Researcher: The target is a CENP-V/GFA domain-containing protein from Gammaproteobacteria.

Target sequence: MKFPITGGCLCGAVRYEIGAKPVRMVNCHCRTCQKSSGSPYMALLFVPASALKVDGNYREFPTVAASGNTVYRAFCPQCGTPLFGRNSAFTQLRPVAAMSLDDPDLYRPELDMWVADAPSWDLMNPGLPKYPGNFWQTAD

Starting minibinder sequence: SKEEKVVKIFIKNYYKMRSMPLEEQLPTVKKLVKELKKEVGVDFDESQLMIAFLILLSEDEDDEEKVEKMIRKKVKELMKKLQ

Predicted structure:
């Protein structure tokens, strides 16, 4: 994998670089990801926060999770492209919208999470593990 | 010390989990939370410990000295959160 990994918004006003290997690549089908992307799921790269360098002015939209933590979703205010986020509970990791990458073929999804929220027509790769909610909070 | 005990347990589980697929790693971390509570008396948050091991495993480091160094750093960070 060639570093830095690069990406940005549709209009070019916001650009970013990722200087480290992604920790996980996951399809998130939750309702918030559906609404923020306008798509059945969001393709997410989880990267170390220290590896993400951003150029340009982005805006954030906060959502308070049931846990009381705030999830911030960043987007380009000029073109609306979803870019990346941050969670007040897990400041060491940042999700990055994989479809804002300059090379979308770098994305290799490892699992589907929040499949409990998926609409009936959301067809998924049957070869990937499925998690009803967050993959790190799975109950036995 | 508690910290040294935690480091030793983390190193053991780092090497154990490197050979596992994700589906086995997640339950292993869940068991590890219980082990640390029982054996050392530290009560780490399960989600925080899961994130910590996801980060550690992504480094995919083979050098024993580098593994120990990165794990000691992570353990110190996690134990500060318990205070």
């Amino acid at each position: 994998m060639k570093f830095p990994i690069t990406g940005g918004c549709l209009c070019g006003a916001v650009r970013y670089e990722i200087g480290a290997k992604p920790v996980r690549m996951v399809n998130c089908h939750c309702r918030t990801c559906q609404k923020s992307s306008g798509s059945p799921y969001m393709a997410l790269l989880f990267v170390p926060a220290s590896a993400l360098k951003v150029d340009g002015n982005y805006r954030e939209f906060p959502t308070v999770a049931a846990s009381g933590n705030t999830v911030y979703r960043a987007f380009c205010p000029q073109c609306g492209t979803p870019l990346f986020g941050r969670n007040s509970a897990f400041t060491q990791l940042r999700p990055v919208a994989a479809m804002s990458l300059d090379d979308p073929d770098l994305y290799r999804p490892e699992l589907d999470m929040w499949v409990a929220d998926a609409p009936s027509w959301d067809l998924m790769n049957p070869g990937l593990p499925k998690y009803p909610g967050n993959f790190w909070q799975t109950a036995d | 010390s508690k910290e040294e005990k935690v480091v030793k347990i983390f190193i053991k589980n780092y090497y154990k989990m490197r050979s596992m697929p994700l589906e086995e790693q997640l339950p292993t971390v869940k068991k590890l939370v219980k082990e640390l509570k029982k054996e050392v008396g530290v009560d780490f948050d399960e989600s925080q410990l899961m994130i910590a091991f996801l980060i550690l495993l992504s480094e995919d480091e083979d050098d024993e000295e580098k593994v120990e160094k990165m794990i000691r750093k992570k353990v110190k960070e996690l134990m500060k959160k318990l205070q």

Modeller: All structures and binding effects here are computed, and it would take experiments to confirm them.

Researcher: What does L26->K + L54->P do to the binder?

Modeller: These leucines, in helices 2 and 3, have no known partners because the starting design cannot be placed reliably on the target. The modelled interface deteriorates, and placement stays uncertain. Proline may disrupt helix 3, but the edits are not tested separately. The starting design remains the parent, the best so far.

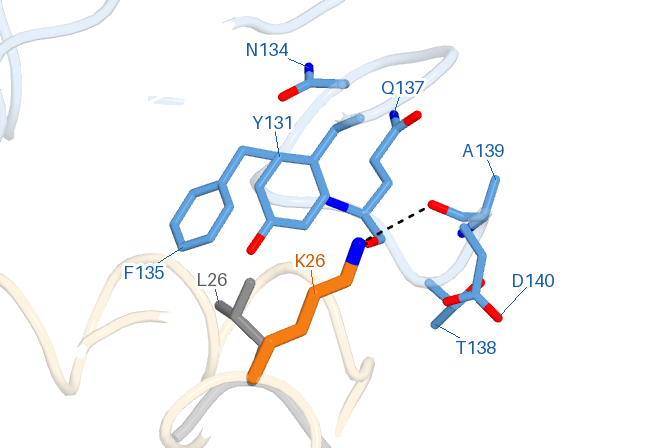
L26->K near the target's Y131, F135 and Q137, with old side chains gray, new ones orange and target residues blue in these close-ups. Each close-up shows one of several predicted models, with close polar atoms joined by dashes; some don't hold up in repeat predictions, and the text doesn't count them.

Researcher: And S47->D, in helix 3?

Modeller: The serine's contacts are likewise unknown. The modelled interface holds level, so the parent stays. This candidate does settle into a defined position, with D47 against the target's F90, W136 and Q137 and hydrogen-bonded to Q137, yet that brings no overall gain.

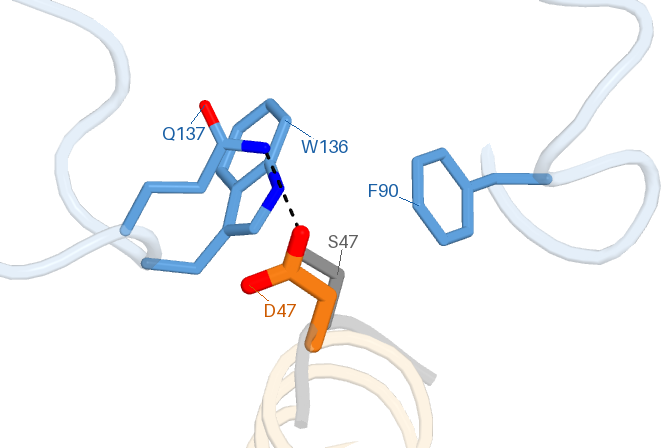
S47->D beside the target's F90, W136 and Q137.

Researcher: What about K30->R + E46->D?

Modeller: Neither old residue, in helix 2 or 3, has an assignable partner. The modelled interface is essentially unchanged and the docking remains uncertain. Both edits preserve charge and may simply alter too little. Neither is kept.

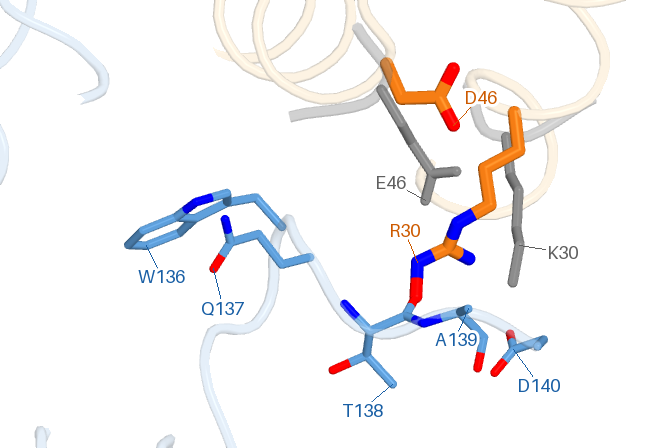
K30->R + E46->D with the target's W136 through D140.

Researcher: Suppose two charges are reversed, with E46->K + K73->E.

Modeller: These sit in helices 3 and 4, again without known contacts. The modelled interface neither improves nor deteriorates. With no dependable placement, there are no contacts to explain why, and the parent stands.

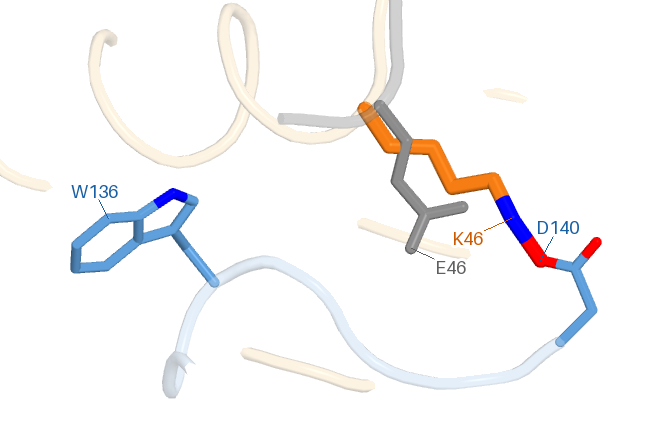
E46->K near the target's W136 and D140.

Researcher: How does L26->K + E77->Y fare?

Modeller: E77, in helix 4, is as unplaced as L26. The modelled interface improves, and this candidate becomes the parent. Y77 hydrogen-bonds to the target's T91 and rests against Q92, while K26 grazes Y131 and the loop from F135 to T138. Contacts at separate sites may steady the binder, though neither edit can take sole credit. The earlier setback with K26 now looks more likely to be the proline's doing.

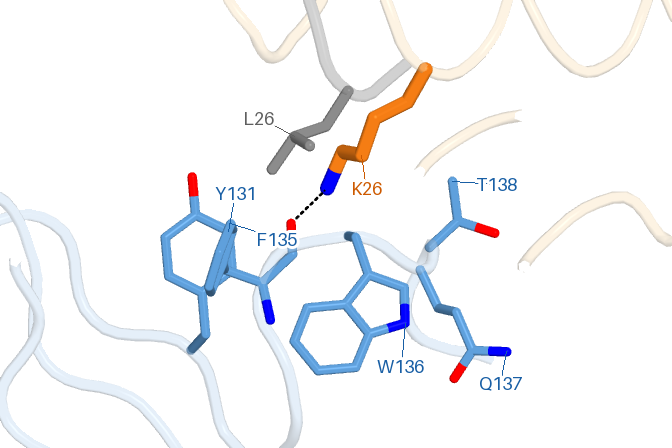
L26->K with the target's Y131 and F135 through T138.

Researcher: Y77->F removes the hydroxyl from the residue touching the target's T91 and Q92. What happens?

Modeller: The modelled interface improves, so F77 is carried forward. The ring still lies against Q92, although the T91 hydrogen bond goes, as does the contact between the binder's K74 and Q92. The ring seems to be what counts, and the hydroxyl's bond may not repay the cost of shedding water.

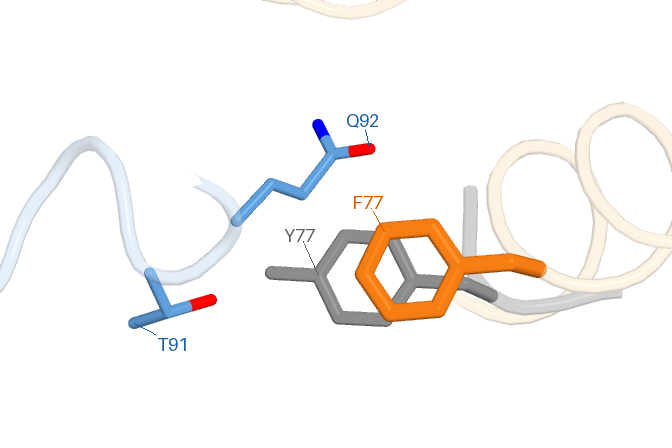
Y77->F beside the target's T91 and Q92.

Researcher: In this parent, S47 leans on the target's F90. What about S47->M?

Modeller: That makes the modelled interface deteriorate, and the binder no longer docks reliably. Methionine may be too long for a site that accommodates serine and aspartate. S47 stays.

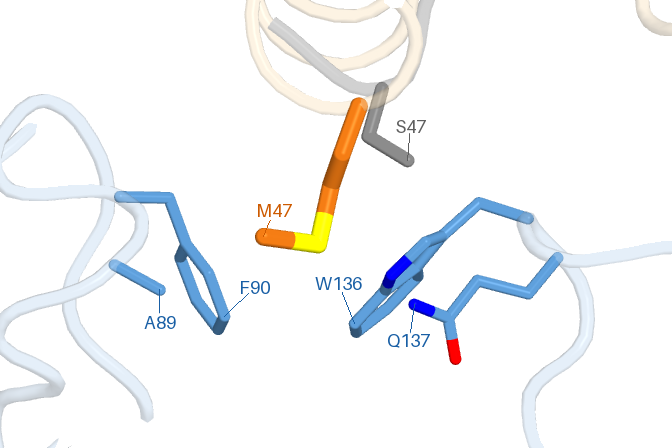
S47->M near the target's A89, F90, W136 and Q137.

Researcher: What comes of L22->M + E46->A?

Modeller: L22, in helix 2, skims the target's R24, L111, Y131 and F135, and E46 hydrogen-bonds to T138. The modelled interface deteriorates, so both edits are dropped. M22 settles against R24 and L111 and the binder's L54 gains F135, but A46 holds nothing consistently. The binder's E23 also loses Y131, and K26 its bond to the F135 backbone. The lost polar contacts probably outweigh the added packing.

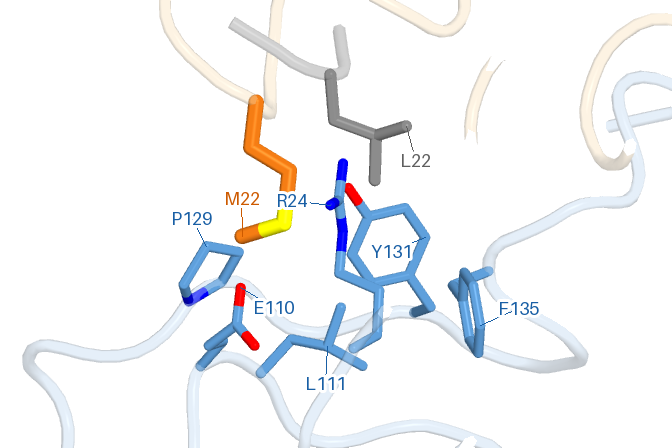
L22->M with the target's R24, L111, Y131 and F135.

Researcher: And I51->V, where helix 3 meets the target's F90, L93 and W136?

Modeller: Here the modelled interface improves, giving a new parent. Valine keeps the same hydrophobic partners, and the binder's K74 regains contact with Q92. One carbon fewer may let the helix sit more snugly against this patch.

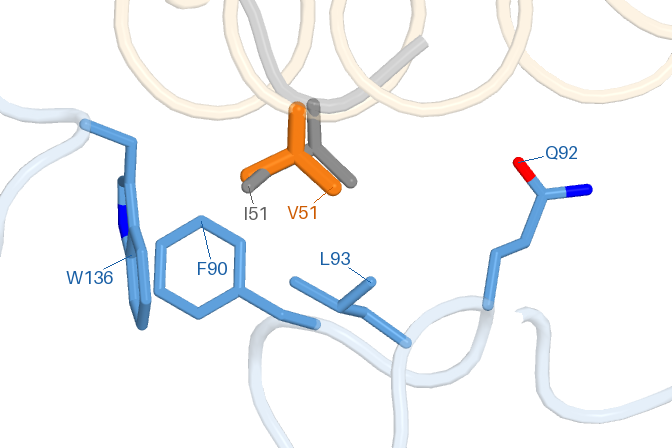
I51->V among the target's F90, Q92, L93 and W136.

Researcher: What does I55->L + F77->Y give?

Modeller: I55, in helix 3, touches the target's Q92 and L93, and F77 touches Q92. The modelled interface stays about level, and the parent is retained. L55 trades L93 for P48, and Y77 keeps Q92. The binder's E23 loses its hydrogen bond to Y131, and K74 its contact with Q92. Since tyrosine trailed phenylalanine earlier, it could be masking a benefit from leucine.

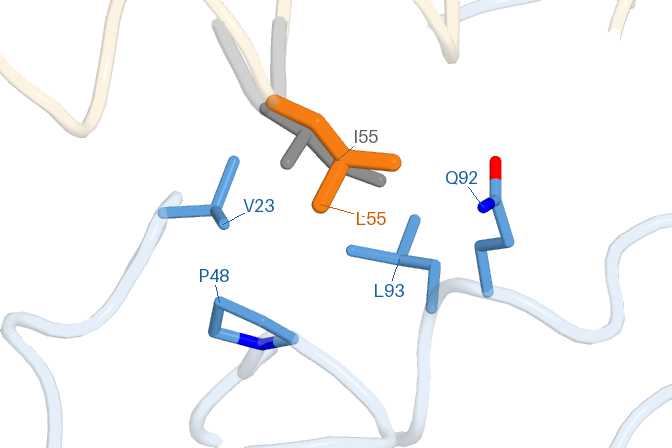
I55->L with the target's V23, P48, Q92 and L93.

Researcher: What if that same isoleucine, against the target's Q92 and L93, undergoes I55->W?

Modeller: The modelled interface deteriorates sharply, and the binder's position becomes uncertain. The large, rigid indole probably cannot fit where isoleucine and leucine do. The edit is discarded.

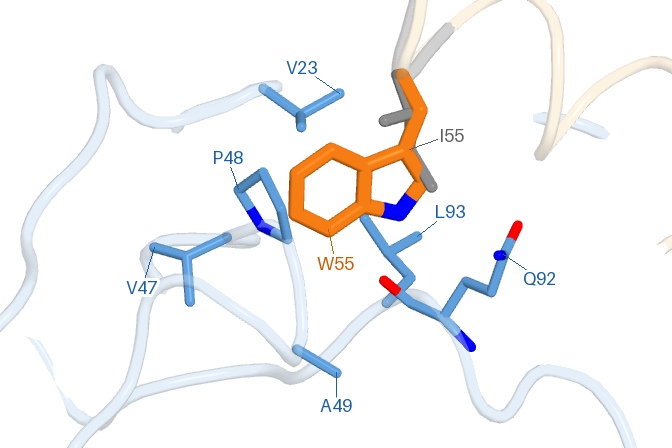
I55->W laid onto the parent's pose, near the target's V23, P48, Q92 and L93.

Researcher: How about E46->K + S47->D?

Modeller: In the parent, E46 hydrogen-bonds to the target's T138 and S47 contacts F90. With this pair the modelled interface improves, and both edits are kept. K46 bonds to the side chain and backbone of T138 and forms a salt bridge with D140. D47 keeps F90 and hydrogen-bonds to Q137. Elsewhere, the binder's K30 bonds to the A139 backbone, L54 reaches W136 and I55 reaches P48.

Lysine plausibly suits the acidic D140 better than glutamate does. Both edits appeared in earlier candidates without a gain, so they may need each other or an already well-seated binder.

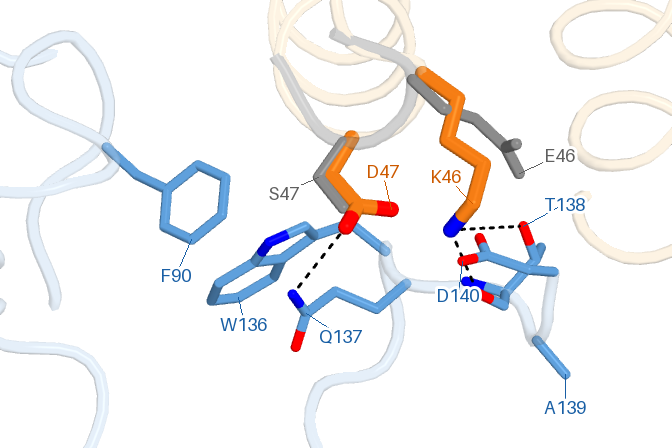
E46->K + S47->D with the target's F90 and W136 through D140.

Researcher: What is the effect of K26->N + F77->Q?

Modeller: K26 bonds to the target's backbone at F135 and Q137 and lies along T138, while F77 covers Q92. The modelled interface deteriorates heavily, leaving the parent in place. N26 keeps F135 and T138 but misses Q137, and Q77 only brushes Q92. The binder's E23 loses Y131, and K30 exchanges its A139 bond for a salt bridge with D140. Shorter reach at 26 and the missing ring at 77 could both contribute.

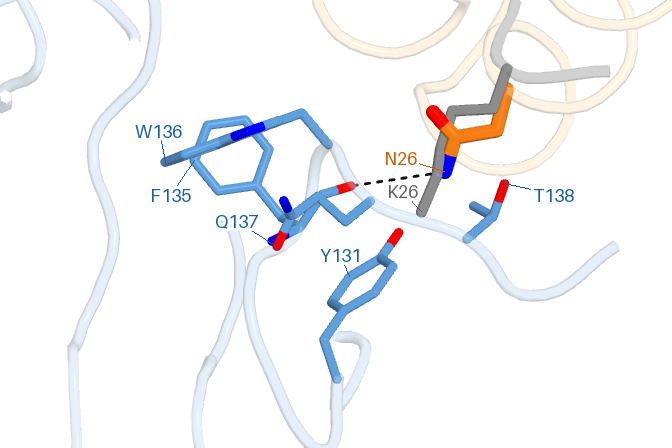
K26->N with the target's Y131 and F135 through T138.

Researcher: And L22->M + F77->I?

Modeller: L22 has only glancing contact with the target's R24, L111, Y131 and F135, and F77 rests on Q92. There is a large deterioration in the modelled interface, so neither edit survives. M22 meets F135, but I77 hardly reaches Q92. The binder's E23 loses Y131, and K46 its bond to the T138 side chain. A branched side chain may be a poor substitute for a flat ring, though M22 is also suspect, since E23 loses Y131 in both candidates carrying it.

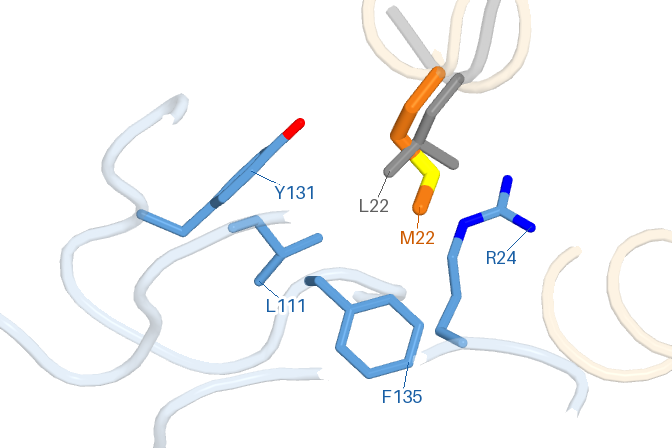
L22->M beside the target's R24, L111, Y131 and F135.

Researcher: What about P27->A + I55->L?

Modeller: P27, in helix 2, has no lasting contact with the target, and I55 now touches P48 and Q92. The modelled interface improves, making this the parent. The contacts do not explain the gain: A27 has no regular partner, L55 keeps the same ones, the binder's D47 loses its Q137 hydrogen bond, and L54 loses F135 and W136. Alanine might regularize the helix, or leucine might fit better.

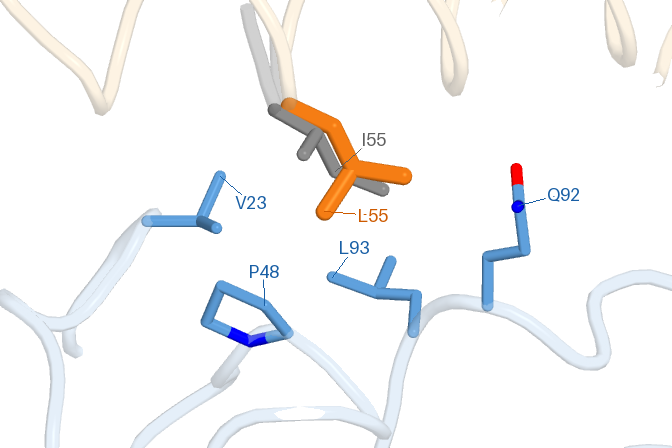
I55->L near the target's V23, P48, Q92 and L93.

Researcher: And L36->V, in helix 2?

Modeller: L36 does not consistently touch the target. The modelled interface is about the same. Valine also stays clear of it, which probably explains the indifference, and the parent keeps its leucine.

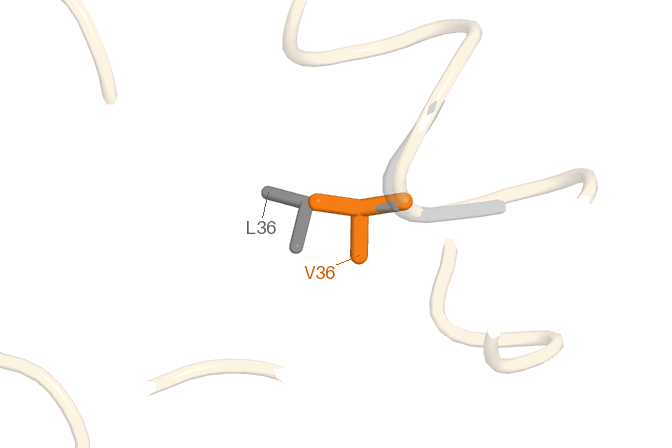
L36->V, with no target residue close enough to be drawn.

Researcher: Which design comes out best overall?

Modeller: The one carrying L26->K + P27->A + E46->K + S47->D + I51->V + I55->L + E77->F. Its modelled interface is far better than the start's and is confidently placed.

Final sequence: SKEEKVVKIFIKNYYKMRSMPLEEQKATVKKLVKELKKEVGVDFDKDQLMVAFLLLLSEDEDDEEKVEKMIRKKVKFLMKKLQ

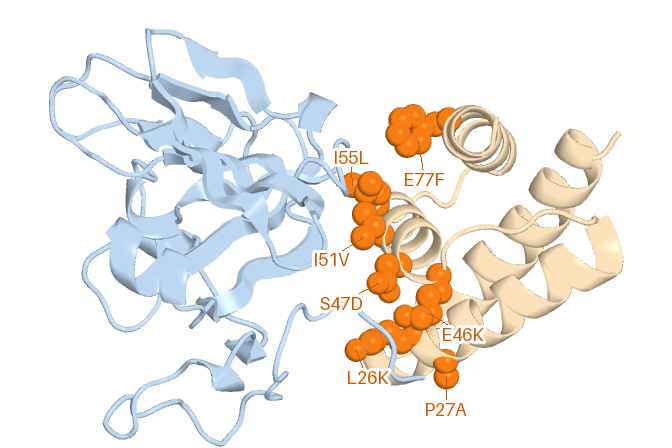
The final complex, with the target pale blue, the binder pale orange and side chains that differ from the start as orange spheres.

Researcher: So what does this target want from a binder?

Modeller: The predictions favor a compact hydrophobic center on binder helix 3. V51 meets the target's F90, L93 and W136, M50 adds to W136, and L55 contacts P48 and Q92. Around them, the binder's short D47 fits against F90, W136 and Q137, Q48 bonds to the A89 backbone, and S58 touches V23.

Along the target's loop from F135 to D140, they favor long, positive side chains. The binder's K26, K30 and K46 donate hydrogen bonds to its backbone, and K46 pairs with D140. Nearby, the binder's E23 bonds to the target's Y131. From helix 4, K74 bonds to the target's Q92 and an aromatic ring at 77 lies against it, with phenylalanine preferred to tyrosine.

The predictions argue against bulk in the binder, namely methionine at 47 or tryptophan at 55. With less certainty, because these came in pairs, they also disfavor proline at 54, methionine at 22, shortening 26 to asparagine or 46 to alanine, and giving up the ring at 77.